# Shaping a nanobody against transcription elongation factor GreAB

A glutamate on one of the target's helices forms salt bridges with an arginine and a lysine of the starting nanobody (VHH). The surrounding site spans helices, strands and loops of transcription elongation factor GreAB from Betaproteobacteria, possibly a single domain of it. All structures and binding outcomes here are computed, and none is measured.

Target sequence: MNTTLSNTERMLTEIDYFRLSKLDKLSYPIELEDGLDAAEVVDSAEIPDDVVTMNSLFVIADDTTGHRTQLRLCYPGNAAPAQGNISVLSPAGASMLGLRCGAIASWRSLQGEVRFARIVELLFQPEAAGDYSL

Starting nanobody: QVQLQESGGGLVQPGGSLRLSCAASGTDYWLFGMGWYRQAPGKERELVASIQTGDRTKYAESVEGRFTISRDNVKNTLYLQMNSLKPEDTAMYYCRDLAVNSWGQGTQVTVSS

Modelled complex:
């Protein structure tokens, strides 16, 4: 049984939290509602460099297939799933927001099955590059 | 990219009912949440009903108790059952994948005596 360790730390920057709060809450998947309720909100300059933030580029390992996939987490206007740009309003994207490398994201598929992916590596985090305006 | 086609609009009297349909097609790994929006003349588009995975539904207060969103995952079709229609429900109605920014042509609903 995975314990509270995989669910005890979600962190969001104040900027990401604010921008997400401007989205219509009727559009939130349950994964985003749960993630926002559980998250610690910090200044953008204080977020650890291994946390998935908005516009981060990162690698997951699909727990079902073992395949690695590069993803960018984005707002809906920039979503292009075929190119790996997943919306924070998708269940998968919402489940990954605020997780650190090593954590396991979980979300429900359209058919109701629970899916899992491990955050393997952050390739780019805007905050770590000093960009607080993305 | 999801392609969406709305239908089922029309002219109806106050208190009447309509059922809107939205056929969804295209390759879409992330299509889990769908919604119905409406736009009345001179107003902004508003989300009135949404359905997420597990058929979890939400409604705007203005349509609460009167509208029911549902979907058929076999047919990839989203529905909006609209009962007890009022003149203020008059609008162009659009379905949308909530995770991406794409819109269909819409279907007009007009409620007048």
């Amino acid at each position: 049984m995975n314990t509270t360790l995989s669910n005890t730390e979600r962190m969001l920057t104040e900027i990401d939290y604010f921008r997400l709060s401007k989205l219509d809450k009727l559009s939130y998947p349950i994964e985003l509602e749960d993630g926002l309720d559980a998250a610690e909100v910090v200044d953008s300059a204080e977020i650890p460099d291994d946390v998935v933030t908005m516009n981060s580029l990162f690698v997951i390992a699909d727990d079902t297939t073992g395949h690695r996939t590069q993803l960018r987490l984005c707002y809906p206007g920039n979503a292009a799933p075929a190119q790996g740009n997943i919306s924070v309003l998708s269940p998968a994207g919402a489940s990954m927001l605020g997780l650190r490398c090593g954590a396991i994201a979980s979300w429900r598929s359209l058919q109701g099955e629970v899916r899992f992916a491990r955050i393997v590596e952050l390739l780019f985090q805007p905050e770590a590059a000093g960009d607080y305006s993305l | 990219q999801v392609q969406l086609q709305e239908s089922g609009g029309g002219l109806v009297q106050p208190g009447g009912s309509l059922r809107l349909s939205c056929a969804a097609s295209g390759t879409d790994y992330w299509l889990f949440g769908m919604g119905w929006y409406r736009q009345a003349p001179g107003k902004e588009r508003e989300l009135v009903a949404s359905i997420q995975t597990g058929d979890r539904t939400k409604y705007a207060e203005s349509v609460e108790g009167r509208f029911t969103i549902s979907r058929d995952n076999v047919k990839n079709t989203l529905y909006l059952q609209m009962n007890s229609l009022k003149p203020e429900d008059t609008a162009m109605y659009y379905c949308r994948d909530l995770a991406v920014n794409s819109w269909g042509q819409g279907t007009q609903v007009t409620v007048s005596s």

Residues are numbered sequentially along each chain, without an antibody numbering scheme. Every swap is in the binder, and each candidate is built on the running best, initially the starting nanobody.

## 1. T53L/A99L

In CDR2, T53 grazes the target's P91 and R108 to L110. In CDR3, A99 rests against the target's L89 and S90 and makes a backbone hydrogen bond to S87. Would T53L/A99L give a stronger or weaker predicted binder?

Weaker, and the starting design stays. No reliable binding pose emerges. Either leucine may be too bulky, but the pair cannot show which.

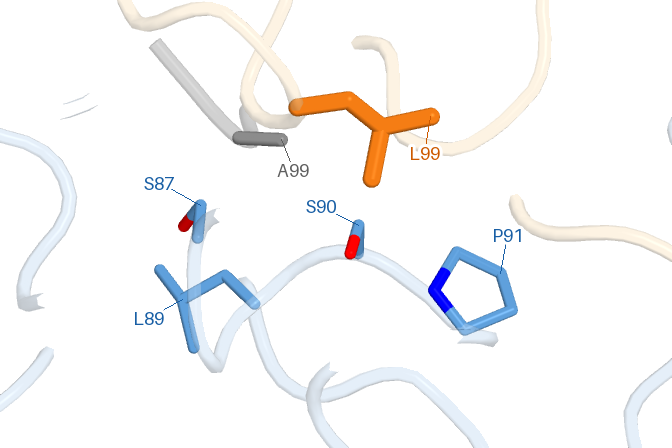
A99L laid onto the earlier pose near target S87, L89, S90 and P91, with the old side chain gray, the new one orange and target residues blue. In every panel, a dashed line is a polar contact in that particular model; the text goes by what most predictions agree on, which may be fewer bonds.

## 2. A99V/N101D

A99 still lies against the target's L89 and S90, while N101, also in CDR3, only brushes the target's P76 and G77. Is predicted binding lower or higher after A99V/N101D?

Higher, making this the running best. V99 keeps alanine's contacts, including the bond to target S87, and D101 settles against target P76. Valine may fill the space better, though either swap could account for the gain.

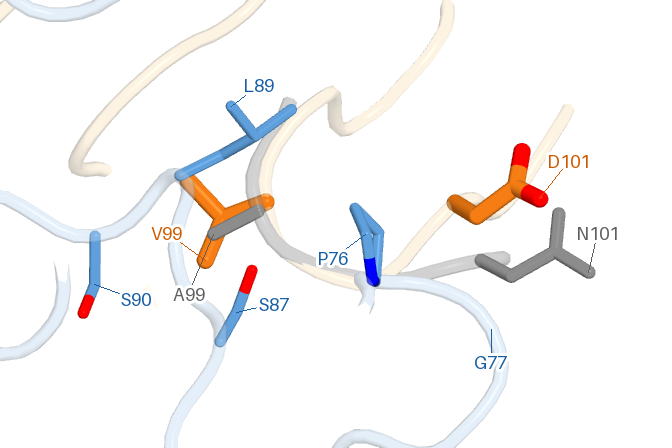
A99V/N101D with target P76, G77, S87, L89 and S90.

## 3. F32I/L98I

F32 in CDR1 touches the target's P91 and L110, and L98 in CDR3 touches the target's S27. How would you describe the modelled impact of F32I/L98I?

Positive, and both swaps carry forward. I32 retains only target P91, while I98 reaches L89 as well as S27. The binder's V99 loses target L89, and its V100 gains target P81. The benefit may come from this repacking, which cannot be assigned to one swap.

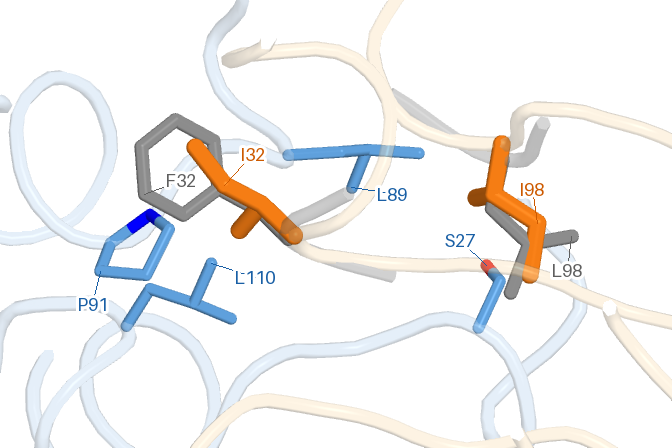
L98I/F32I with target S27, L89, P91 and L110.

## 4. R56N/I98N

R56 in CDR2 leans on the target's I30 and forms a salt bridge with its E33. I98 meets the target's S27 and L89. Does R56N/I98N do anything to predicted binding?

Yes, it weakens it greatly, and is dropped. The complex has no dependable arrangement. Asparagine offers neither arginine's charge nor isoleucine's nonpolar surface, and either loss could matter.

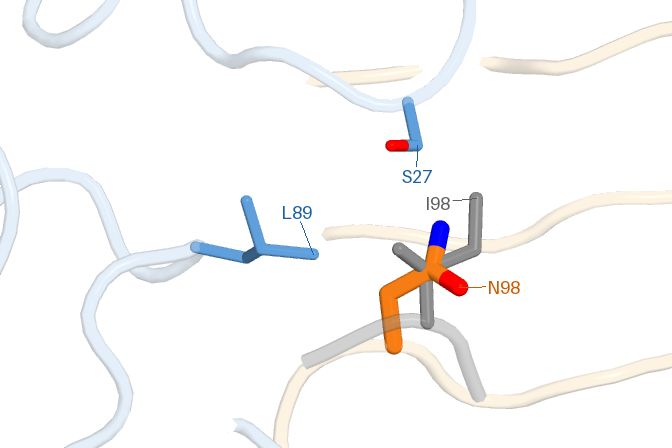
I98N laid onto the earlier pose beside target S27 and L89.

## 5. V99L

V99 bonds to the target's S87 through its backbone and touches S90. With V99L, would you expect a stronger or weaker binder?

Much weaker in the model, so valine stays. No convincing pose is found. Leucine is just as nonpolar but reaches farther, suggesting little spare room beside the backbone bond.

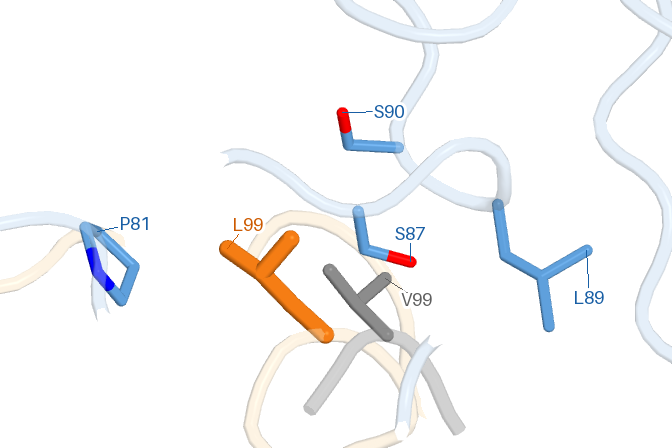
V99L with target P81, S87, L89 and S90.

## 6. S50E

S50 in CDR2 hydrogen-bonds to the backbone of the target's L26. Is computed binding lower or higher after S50E?

Far lower, and the swap is discarded. The model cannot place the binder with confidence. A long, charged side chain probably fits poorly where a small one lies close to the target's leucine.

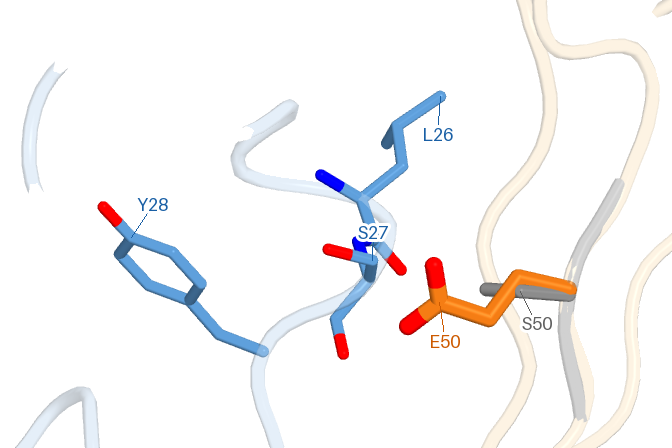
S50E laid onto the earlier pose near target L26, S27 and Y28.

## 7. V99M

V99 remains beside the target's S87 and S90. What is the predicted impact of V99M, which brings in a flexible, unbranched side chain?

Strongly negative, leaving the running best unchanged. The pose is again uncertain. Flexibility apparently does not make up for extra length here.

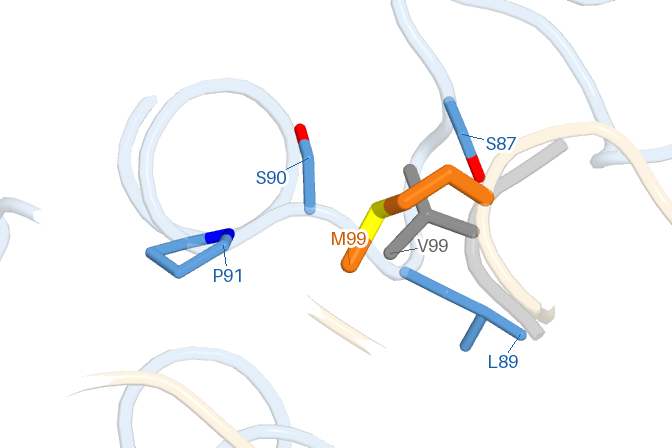
V99M with target S87, L89, S90 and P91.

## 8. V100T

V100 in CDR3 rests on the target's A79 and P81. Does V100T change modelled binding at all?

Yes, it weakens it, so valine is kept. T100 holds on to target A79 but loses P81. Threonine has nearly valine's shape with a hydroxyl in place of a methyl, so this patch seems to favor a nonpolar partner.

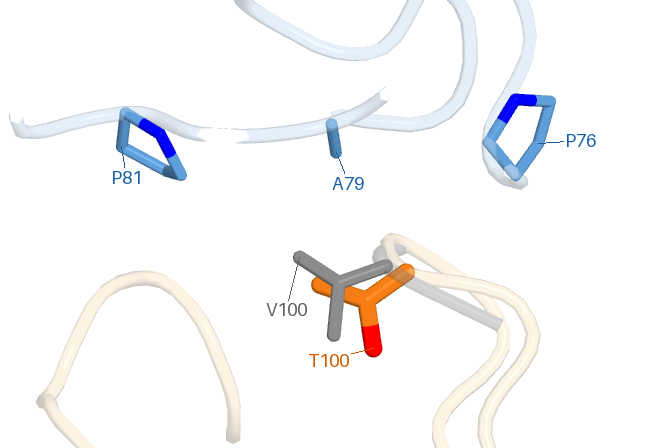
V100T with target P76, A79 and P81.

## 9. T53A/G54R

T53 now contacts the target's S109 and L110, and its CDR2 neighbor G54 just skims L110. Would T53A/G54R make the predicted binder stronger or weaker?

Much weaker, and neither swap is retained. No trustworthy pose results. Alanine may give up useful packing, while arginine may crowd the loop or restrict a bend that glycine allows.

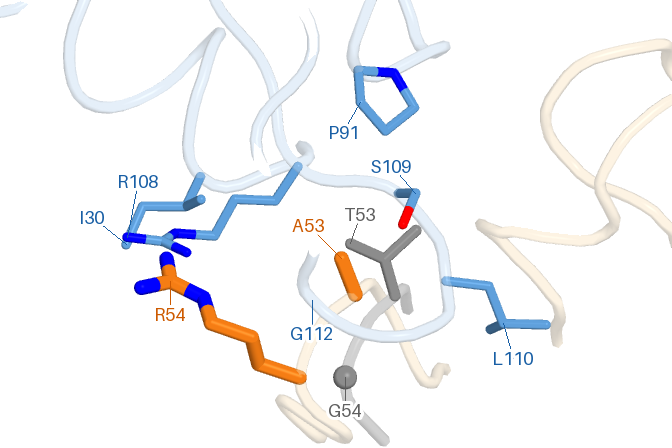
T53A/G54R with target I30, P91, R108, S109, L110 and G112.

## 10. I32E

I32 lies against the target's P91. Is predicted binding lower or higher after I32E?

Far higher, giving a new running best. E32 still touches target P91, while the binder's V99 regains target L89 and its D101 adds target G77. Glutamate's carbon stem can rest on a proline while its charged tip faces water. No new salt bridge appears, however, and the contacts do not explain so large a gain.

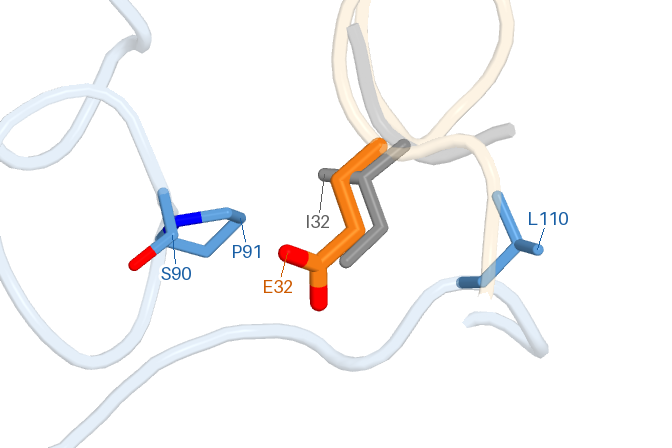
I32E with target S90, P91 and L110.

## 11. S50V/T53V

S50 bonds to the backbone of the target's L26, and T53 touches the target's L110. How does S50V/T53V affect computed binding?

Positively, and both swaps join the running best. V50 trades the hydrogen bond for packing against target L26, and V53 meets target R108 as well as L110. The binder's Q52 and K58 gain bonds to the target backbone at Y28 and L26, respectively. Compact nonpolar side chains plausibly suit these leucine surfaces, though the two swaps are not separated.

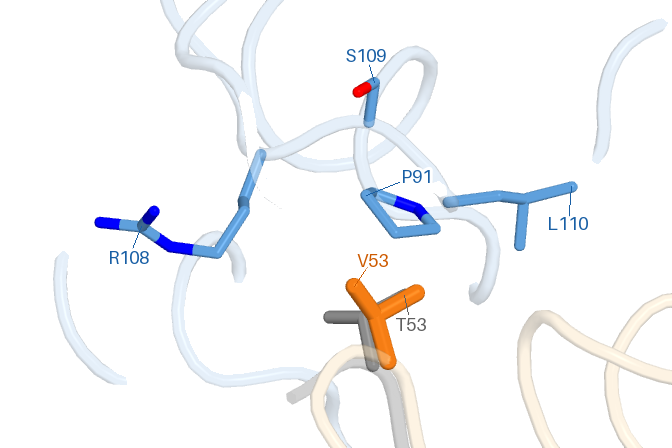
T53V with target P91, R108, S109 and L110.

## 12. V50P/V99S

V50 sits against the target's L26, and V99 against its L89 and S90, with the backbone bond to S87. Does V50P/V99S do anything to predicted binding?

Yes, it weakens it sharply, and both valines stay. The binder's placement becomes unreliable. Proline could distort the backbone at the base of CDR2, and serine offers less nonpolar surface, so either may be responsible.

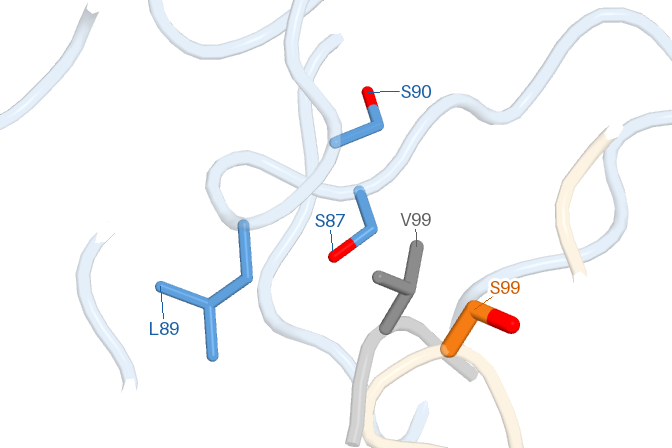
V99S laid onto the earlier pose near target S87, L89 and S90.

## 13. Y29F/Q52L

The binder's Y29, in CDR1, touches the target's P81. Q52 in CDR2 hydrogen-bonds to the backbone of the target's Y28. Would you call the modelled Y29F/Q52L binder stronger or weaker?

Much weaker, so it is set aside. F29 has no lasting target contact, and L52 touches target S27 without the bond. The binder's V53 gains target P91, but its L31 and E32 lose target L110 and its framework L47 loses target S27. Removing the two polar groups seems to shift the whole interface.

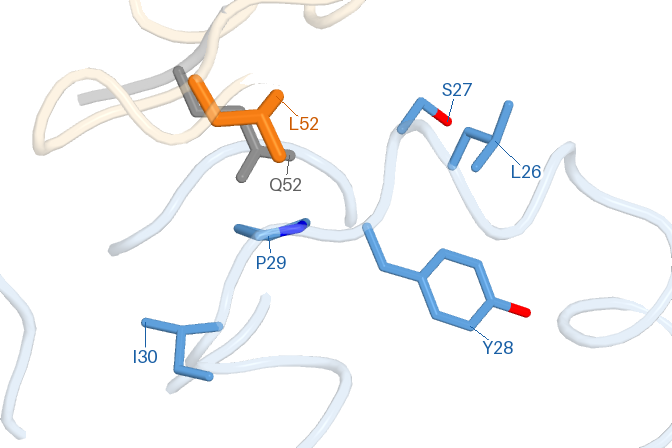
Q52L with target L26, S27, Y28, P29 and I30.

## 14. L31Y/R56Y

L31 in CDR1 contacts the target's L110, while R56 touches the target's I30 and pairs with E33. Is predicted binding lower or higher after L31Y/R56Y?

Lower, and the running best stands. Y31 keeps target L110, but Y56 makes no stable contact, and the binder's V53 loses target R108. The missing salt bridge is a likely cause, although Y31 may contribute.

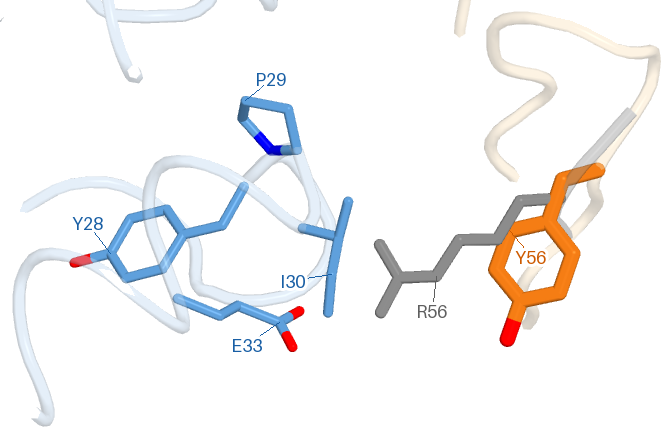
R56Y with target Y28, P29, I30 and E33.

## 15. Y29D/V99F

The binder's Y29 rests on the target's P81, and V99 lies along the target's S87, L89 and S90. How would you describe the computed impact of Y29D/V99F?

Strongly negative, so neither swap carries forward. No credible pose is obtained. Phenylalanine probably overfills position 99, as leucine and methionine seem to, while aspartate also removes the ring that meets target P81.

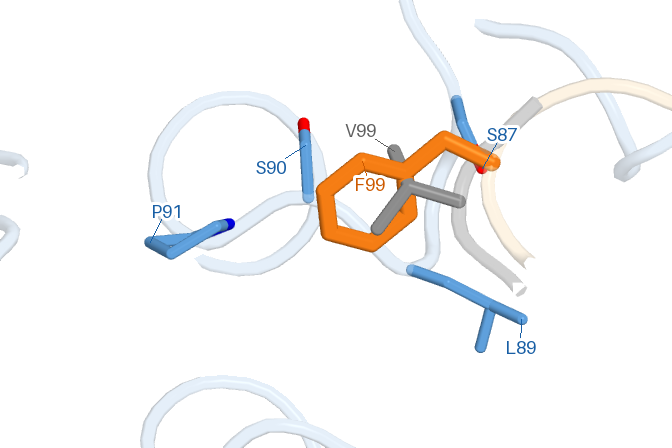
V99F with target S87, L89, S90 and P91.

## 16. V99W/V100Y

V99 meets the target's S87, L89 and S90, and V100 covers the target's A79 and P81. Does V99W/V100Y alter predicted binding?

Yes, it weakens it greatly, and the valines remain. Both rings keep the old contacts. W99 adds target P91 and a bond to the L89 backbone, and Y100 adds target S87. Yet the binder's L31 loses target L110, E32 loses target P91, and Q52 loses its bond to target Y28. The added bulk may push the other loops out of place.

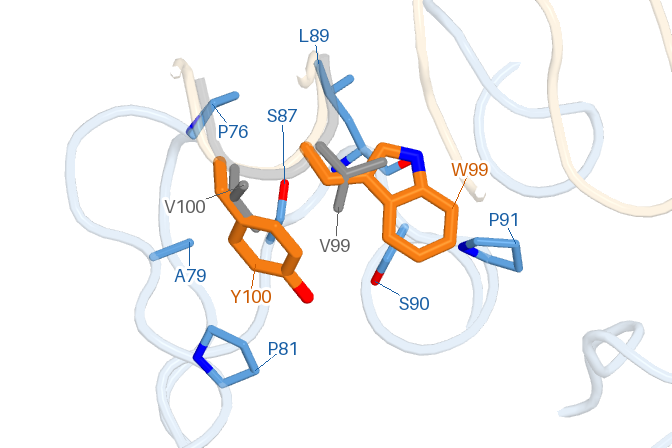
V99W/V100Y with target P76, A79, P81, S87, L89, S90 and P91.

## 17. Q52R

Q52 hydrogen-bonds to the backbone of the target's Y28. Would Q52R yield a stronger or weaker predicted binder?

Much weaker, so glutamine stays. R52 bonds instead to the target backbone at S27 and L89 and touches target P29, while the binder's K58 loses its bonds to the target backbone at L26 and Y28. The longer side chain appears to disrupt a network worth more than its new contacts.

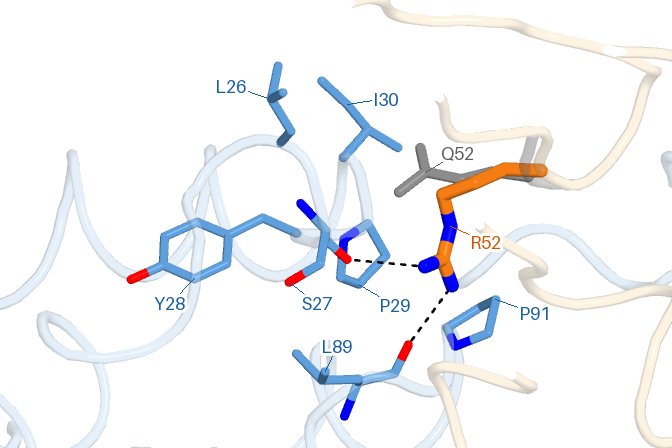
Q52R with target L26, S27, Y28, P29, I30, L89 and P91.

## What does this target want from a binder?

The best design overall is candidate 11, carrying F32E/S50V/T53V/L98I/A99V/N101D. It is predicted to bind far better than the start, with a confidently modelled interface.

Final nanobody: QVQLQESGGGLVQPGGSLRLSCAASGTDYWLEGMGWYRQAPGKERELVAVIQVGDRTKYAESVEGRFTISRDNVKNTLYLQMNSLKPEDTAMYYCRDIVVDSWGQGTQVTVSS

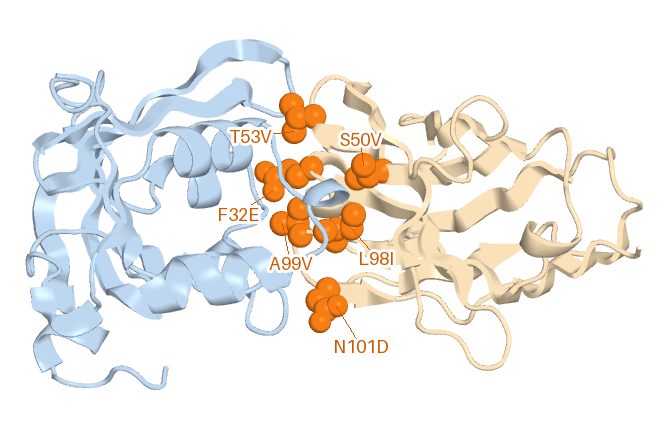
The whole final complex, with the target pale blue, the binder pale orange and side chains that differ from the start as orange spheres.

The predictions favor compact nonpolar side chains in CDR3: I98 against target S27, V99 beside target S87, L89 and S90, and V100 over target A79 and P81. D101 accompanies them at target P76 and G77. In CDR1, glutamate at 32, beside target P91 and L110, gives the clearest single gain, while Y29 and L31 meet target P81 and L110.

In CDR2, they favor valines at 50 and 53 against target L26 and L110, glutamine at 52 bonding to the target's Y28 backbone, and positive R56 pairing with target E33. K58 shares that pairing and framework L47 contacts target D24, L26 and S27, but neither is varied.

They disfavor anything larger than valine at 99, glutamate at 50, threonine at 100 and arginine at 52. Candidates that replace Y29 or R56 also fare worse, though always alongside another swap. Extra local contacts are a poor trade in these models when the neighboring residues lose their hold.